# Reshaping a minibinder against a DUF3347 domain-containing protein

The target is a DUF3347 domain-containing protein from Acidobacteriota, and the sequence used here may be just one domain of it. Its binding site is largely helical, running from a hydrophobic stretch near the N-terminus to a more polar surface with several acidic side chains.

Target sequence: MTSFRFTTIVAAFVLSAMSLPAAQEGTTAAQAFEHYEAVRTALAGDTLKEVDTHAKALTPLAEELAGPAARKAGEQLASAKDIEAARLQFGTLSEALVPKFMEADLPGVKGFMCEMKKKPWVQQGEKVENPYYGKSMATCGTPMKAAK

The starting design was a 94-residue minibinder that met this site with two helices.

Starting sequence: NMNMKEIIIMMIIILMKQIIKAIKMIIKVQRRMELMKENEQEAREKGEPEEKQEELRQINRKSMRQSQQQLRALKLQIILKLILIILLIKELMQ

Here is the predicted structure of the unmutated complex.
């Protein structure tokens, strides 16, 4: 019957219209967060180990999420020669990416603000491990509200 | 109030716009995959230590699988939306 066929087409249309944002935002943001969290963890532990490798992988994802300023920060993070230079670029990158990670509502991902540096970050879990100061001020961070 | 044909036309337009967006996403994902390969090539040409090259290969292998899954999902969405457009056009022509 025409009504049954039209109702089926409308249901398929609604399902199809809902799927594209989930496929793009979730996949790109989740991939980006894996590399971001690896860099954050290294900086919080006062090391550059694997930071350049993860930053290189993060850079094109950062551009997809937050544009060319994020790409530039990712490239500069990847080429950073010391930990303070890396933390500076990580902060710039975080200013661009944190809103996108919060909007993606990734499971278990929490946002924090470093009040002394005025730089945000996100991490897996609630145990604050500040990437800007590392072990010297590991628990320094104010929780941020979740995005709407 | 929109009549039935106007609703169908609006649905077709929405699907076409989503297909264009999906194609743009595919181009970005393919570019990302090319950059992963270029990074591996650069590391080889610079003579980076083998441990560093293996680290990069492992990270890129995982990222490549995720990107390929994303491409498959985007391509499937385009196919399904094209089928829906065809069905909507047939409904419109009745």
């Amino acid at each position: 019957m025409t009504s049954f066929r039209f109702t089926t087409i409308v249901a398929a249309f609604v399902l199809s219209a809902m799927s594209l944002p989930a496929a793009q935002e979730g996949t790109t943001a989740a991939q980006a967060f894996e590399h971001y969290e690896a860099v954050r963890t290294a900086l919080a532990g006062d090391t550059l180990k694997e930071v350049d490798t993860h930053a290189k992988a993060l850079t094109p994802l950062a551009e997809e999420l937050a544009g060319p300023a994020a790409r530039k920060a990712g490239e500069q993070l990847a080429s950073a020669k010391d930990i303070e230079a890396a933390r500076l670029q990580f902060g710039t990158l975080s200013e661009a990416l944190v809103p996108k990670f919060m909007e993606a509502d990734l499971p278990g991902v929490k946002g924090f603000m470093c009040e002394m540096k005025k730089k945000p970050w996100v991490q897996q879990g609630e145990k604050v491990e500040n990437p800007y100061y590392g072990k010297s001020m590991a628990t320094c961070g104010t929780p941020m509200k979740a995005a709407k | 109030n929109m009549n039935m044909k106007e609703i169908i036309i609006m649905m077709i337009i929405i699907l076409m716009k989503q297909i264009i967006k999906a194609i743009k996403m595919i181009i970005k994902v393919q570019r990302r995959m090319e950059l992963m390969k270029e990074n591996e090539q650069e590391a080889r040409e610079k003579g980076e230590p083998e441990e560093k090259q293996e680290e990069l290969r492992q990270i890129n292998r995982k990222s490549m699988r995720q990107s390929q899954q994303q491409l498959r999902a985007l391509k499937l969405q385009i196919i399904l939306k094209l089928i829906l457009i065809i069905l909507l056009i047939k409904e419109l022509m009745q």

All structures and binding outcomes described here were computed, and none was measured. Each mutant carried one change and was compared with the baseline, the best design up to that point.

## L80I

L80I was predicted to leave binding essentially unchanged and was not kept. Neither leucine nor isoleucine at this position in the binder's second helix made steady contact with the target.

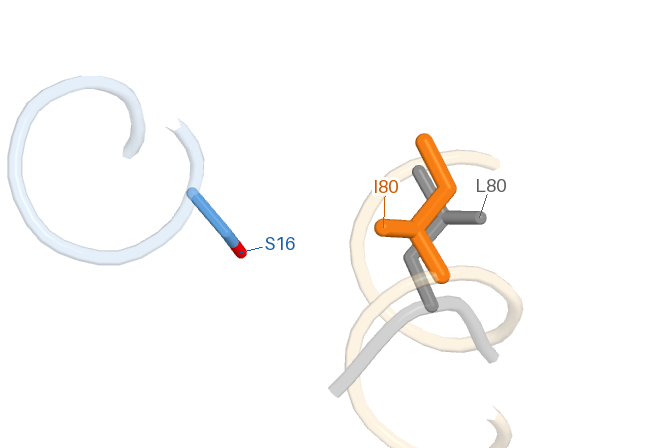
L80I near target Ser16, with the old side chain in gray, the new one in orange and the target's residues in blue. Dashes in these pictures mark polar contacts in a single prediction; some don't hold up in repeat predictions, and the text doesn't count them.

## K28L

K28L was predicted to strengthen binding and became the baseline. In the first helix, Lys28 had rested against target Glu64 without forming a salt bridge, and leucine kept that contact. Burying part of a charged, flexible side chain is costly, so a compact neutral one may have fitted more easily. Elsewhere, binder Leu35 reached target Pro60 and binder Leu87 reached target Ile9, while binder Ser63 lost its hydrogen bond to target His35.

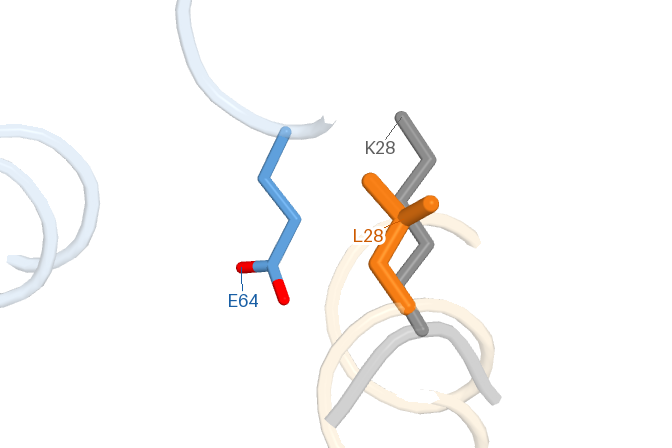
K28L beside target Glu64.

## I14M

Predicted binding stayed about level with I14M, so isoleucine remained. Both side chains lay against target Phe13 from the first helix, suggesting that the ring accepted either a branched or a flexible hydrophobic partner.

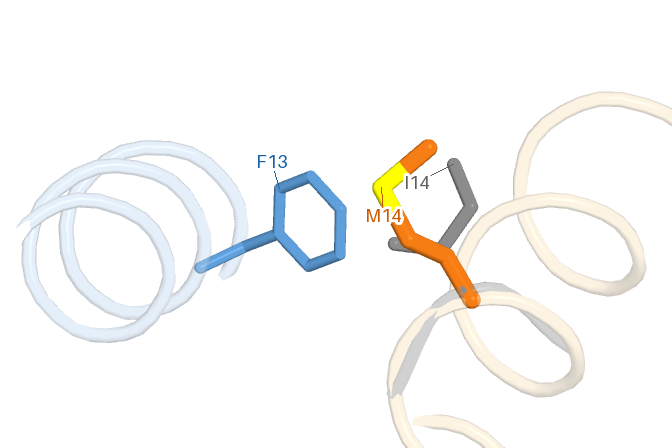
I14M beside target Phe13.

## L28F

L28F was predicted to weaken binding and was dropped. Phenylalanine touched target Glu63 as well as Glu64, but binder Arg32 lost its hydrogen bond to target Gln31, and binder Lys81 lost contact with target Leu20. A bulky ring was probably a poor match for this acidic surface, despite touching more of it.

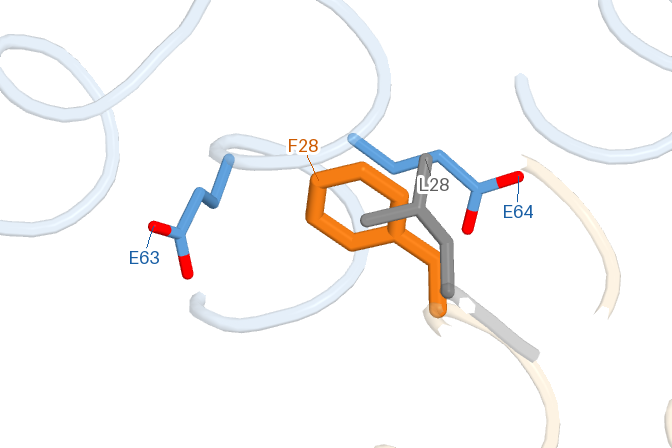
L28F with target Glu63 and Glu64.

## L15W

The L15W mutant showed no clear shift in predicted binding and was set aside. In the first helix, tryptophan exchanged leucine's contact with target Phe13 for contacts with Ala12 and Ser16, including a hydrogen bond to the serine. Binder Met4 and Ile8 left target Phe6, while Ile8 and Met11 found target Ile9. The gains and losses apparently balanced.

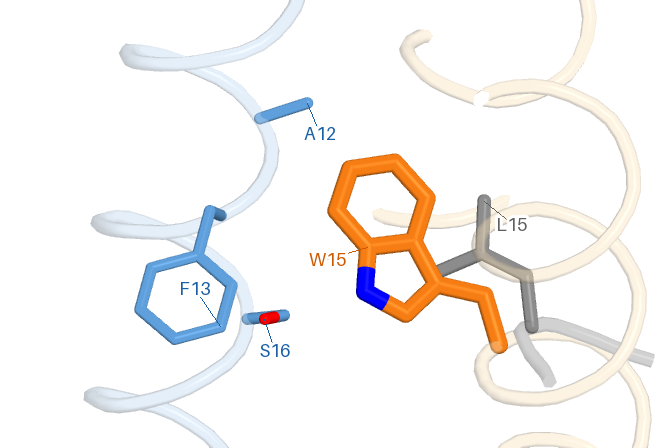
L15W with target Ala12, Phe13 and Ser16.

## I59V

I59V was predicted to strengthen binding greatly and was carried forward. Ile59, in the second helix, had touched target Thr53 and His54. Valine, one carbon smaller, touched only Thr53, and binder Ser63 recovered its hydrogen bond to target His35. The smaller side chain may have relieved crowding, although the contacts alone did not explain so large a gain.

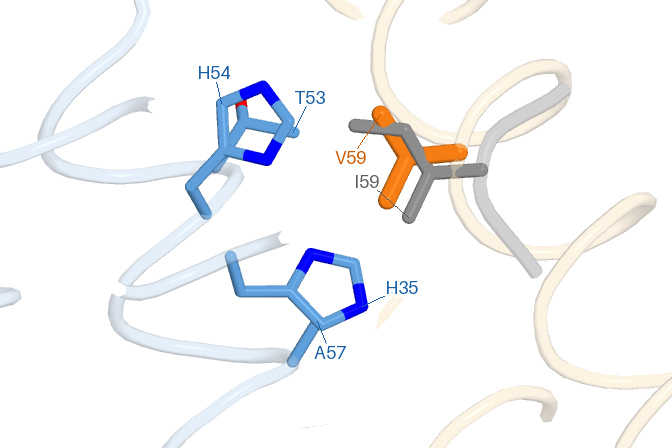
I59V with target His35, Thr53, His54 and Ala57.

## S63L

With S63L, binding was predicted to strengthen, and this mutant became the baseline. One helical turn from Val59, serine had hydrogen-bonded to target His35. Leucine instead nestled against target Gln31, Ala57 and Leu61. Covering this partly hydrophobic patch seems to have outweighed the loss of both the serine's bond and binder Gln70's hydrogen bonding to target Gln24 and Gln31.

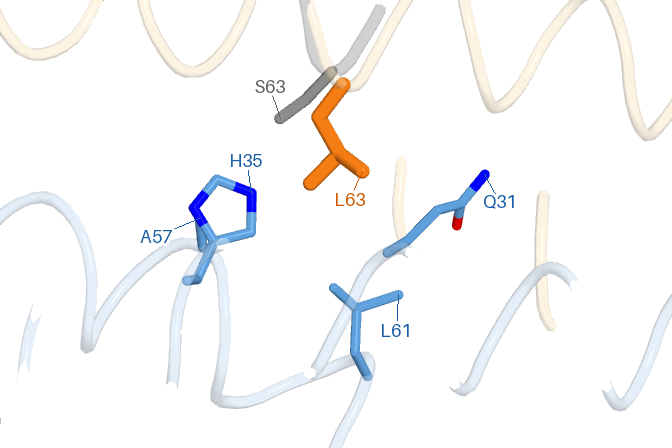
S63L with target Gln31, His35, Ala57 and Leu61.

## Q94R

Q94R made little difference to predicted binding and was not adopted. The binder's C-terminal glutamine had only grazed target Arg5, and arginine put a like charge close to it. A mobile chain end can probably accommodate such repulsion at little cost.

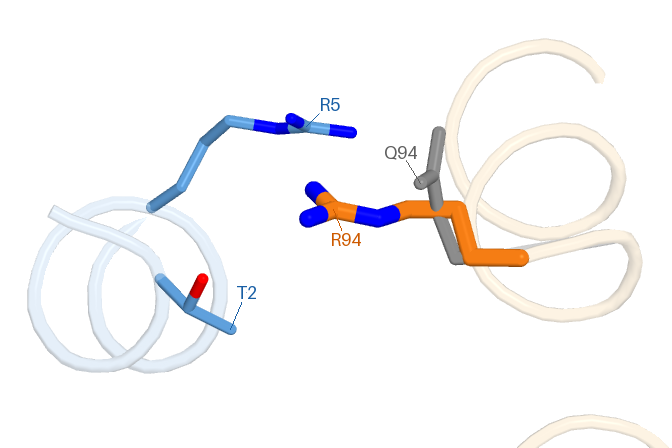
Q94R with target Thr2 and Arg5.

## K52F

Binding was predicted to weaken with K52F, so lysine stayed. Lys52, in the second helix, had formed a salt bridge with target Asp52. Phenylalanine leaned against target Asp52 and Lys56 but could not pair with either charge. That loss likely explained the result, even though binder Arg31 gained a salt bridge to target Glu63.

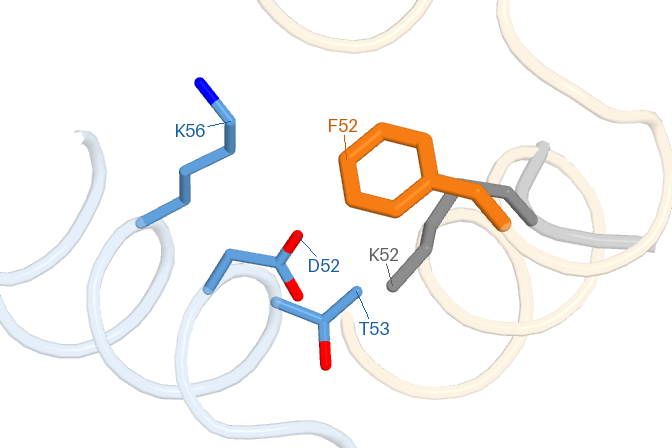
K52F with target Asp52, Thr53 and Lys56.

## L84A

L84A left predicted binding much as it was and was not retained. Leucine in the second helix had covered target Ala12, whereas alanine only brushed Ser16. Binder Lys81 also traded a hydrogen bond to target Ser16 for one to the backbone of Ser19. The leucine's contact appeared to contribute little.

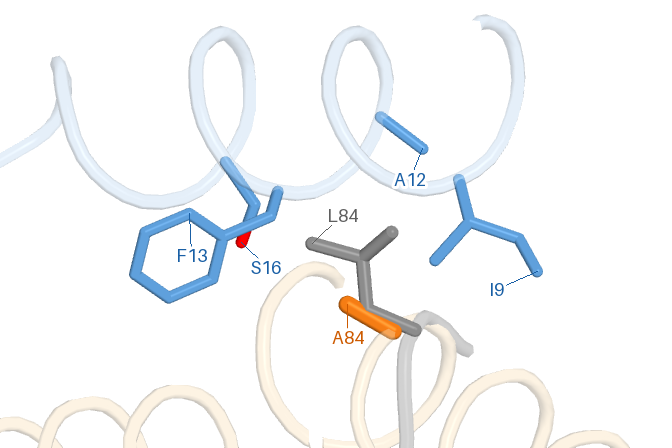
L84A with target Ile9, Ala12, Phe13 and Ser16.

## R32Y

R32Y was predicted to weaken binding severely and was discarded. From the first helix, Arg32 had hydrogen-bonded to target Gln31, lain along Pro60 and Leu61, and formed a salt bridge with Glu64. Tyrosine instead hydrogen-bonded to target His35 and touched Ala57 and Leu61. The binder shifted, breaking the salt bridge between its Lys52 and target Asp52. Arginine's combination of reach and charge had probably helped hold the helices in place.

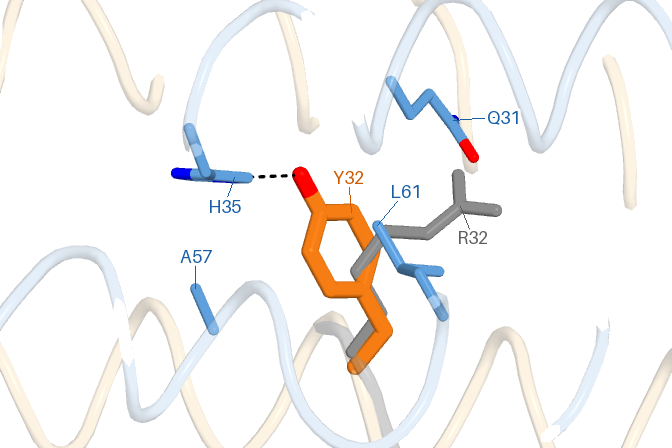
R32Y, with the old binder laid onto the new pose, among target Gln31, His35, Ala57 and Leu61.

## A73V

No appreciable change in binding was predicted for A73V, and alanine stayed. Either residue at this second-helix position only skimmed target Gln24. Binder Gln70 gained a hydrogen bond to that glutamine, with no evident benefit.

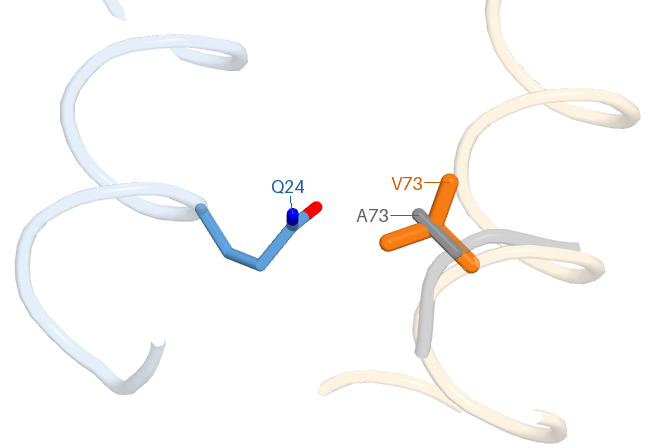
A73V near target Gln24.

## K21E

K21E was predicted to have little effect on binding and was passed over. Lys21, in the first helix, had touched target Pro21 and formed a salt bridge with Glu25. Glutamate kept only the proline contact, while binder Gln70 gained a hydrogen bond to target Gln24. Salt bridges can be worth little when water competes for the charges, which may have been the case here.

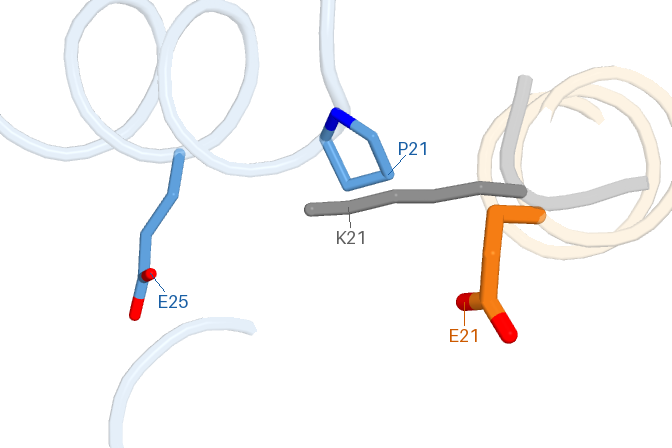
K21E with target Pro21 and Glu25.

## L28N

For L28N, predicted binding was about the same, and leucine remained in the baseline. Asparagine kept the contact with target Glu64, while binder Arg31 gained a salt bridge to target Glu63 and binder Gln94 a hydrogen bond to target Arg5. Since a polar residue did as well as leucine, the earlier gain probably did not depend on hydrophobicity. A preference for a neutral side chain of moderate size would fit the results for lysine, leucine, phenylalanine and asparagine.

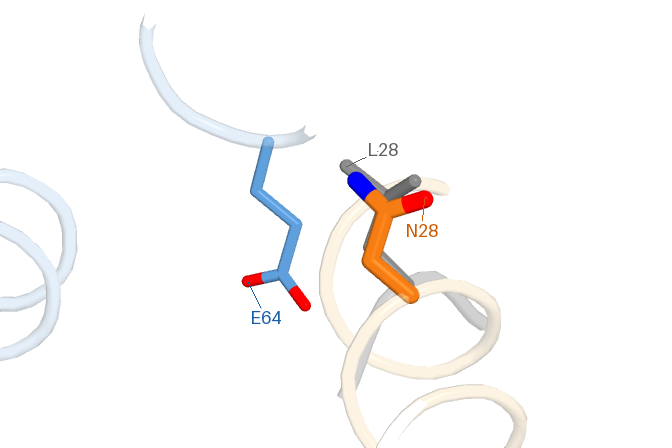
L28N beside target Glu64.

## L87Y

L87Y neither strengthened nor weakened predicted binding noticeably, and it was not kept. Near the end of the second helix, tyrosine made fuller contact with target Ile9 than leucine had. However, binder Leu88 lost its hold on that residue and binder Ile8 left target Phe6, so the ring seems mainly to have redistributed the packing.

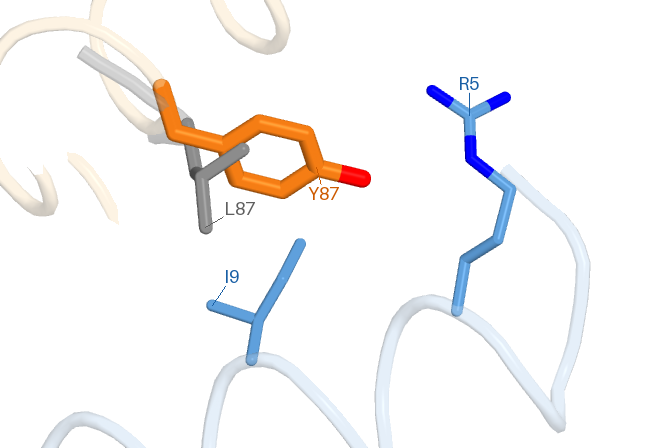
L87Y with target Arg5 and Ile9.

## R32T

R32T was predicted to weaken binding sharply and was dropped. The mutant could not be placed reliably on the target, so its contacts could not be interpreted. Threonine is short and uncharged, and presumably could not reproduce arginine's links to target Gln31, Pro60, Leu61 and Glu64. As with tyrosine, the result pointed to arginine as an anchor.

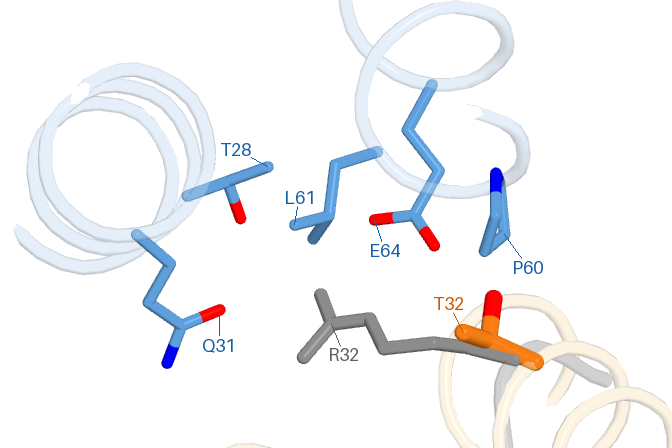
R32T, laid onto the earlier design's pose, with target Thr28, Gln31, Pro60, Leu61 and Glu64.

## L88I

Predicted binding held steady with L88I, and the baseline stood. Both isomers contacted target Ile9 from the second helix, suggesting that the position of the side chain's branch mattered little.

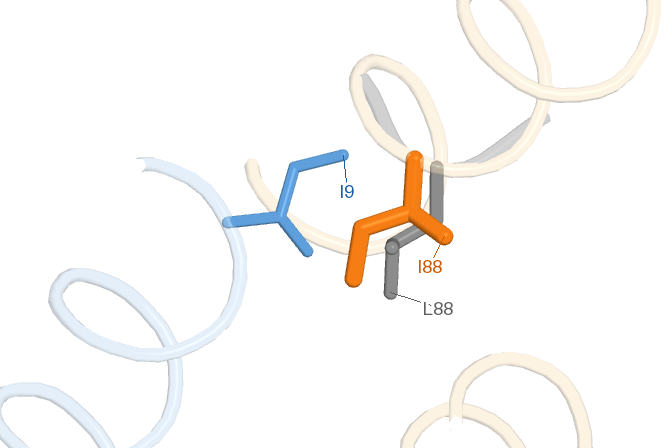
L88I beside target Ile9.

## The resulting design

The best design combined K28L+I59V+S63L. It was predicted to bind far more strongly than the starting design, and its interface was modelled with confidence.

Final sequence: NMNMKEIIIMMIIILMKQIIKAIKMIILVQRRMELMKENEQEAREKGEPEEKQEELRQVNRKLMRQSQQQLRALKLQIILKLILIILLIKELMQ

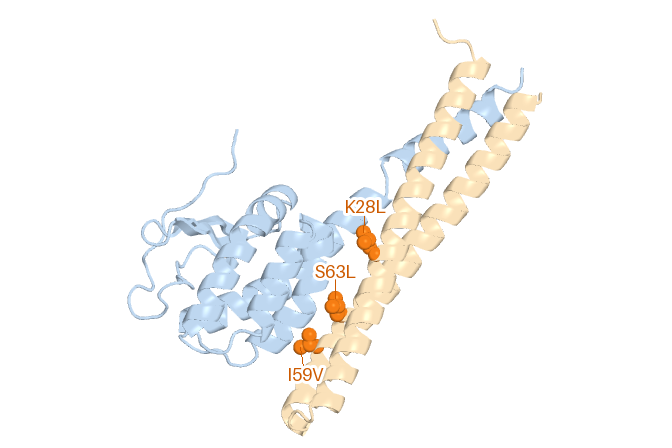
The whole final complex, with the target in pale blue, the binder in pale orange and the side chains that differ from the start as orange spheres.

## What this target wants from a binder

The predictions favored a binder anchored where the target's Gln31 meets its Asp52 to Glu64 stretch. They favored arginine at binder position 32, spanning target Gln31, Pro60, Leu61 and Glu64, and lysine at binder position 52, paired with target Asp52. Between these, the preferred residues were a small valine at 59, against target Thr53, and a leucine at 63, covering target Ala57 and Leu61. Position 28, beside target Glu64, did best with a medium-sized neutral residue, either leucine or asparagine.

Binder Met4, Ile8, Met11, Ile14, Leu15, Leu84 and Leu88 covered the hydrophobic stretch from target Phe6 to Phe13. The changes tried there were tolerated but brought no predicted gain. Binder Lys62, Gln70, Lys81 and Glu91 added polar links to target Glu34, Thr28, Ser16 and Arg5, respectively, though their importance was never tested directly.

The predictions argued against aromatic rings at binder positions 28, 32 and 52, against the larger isoleucine at 59, and above all against giving up Arg32.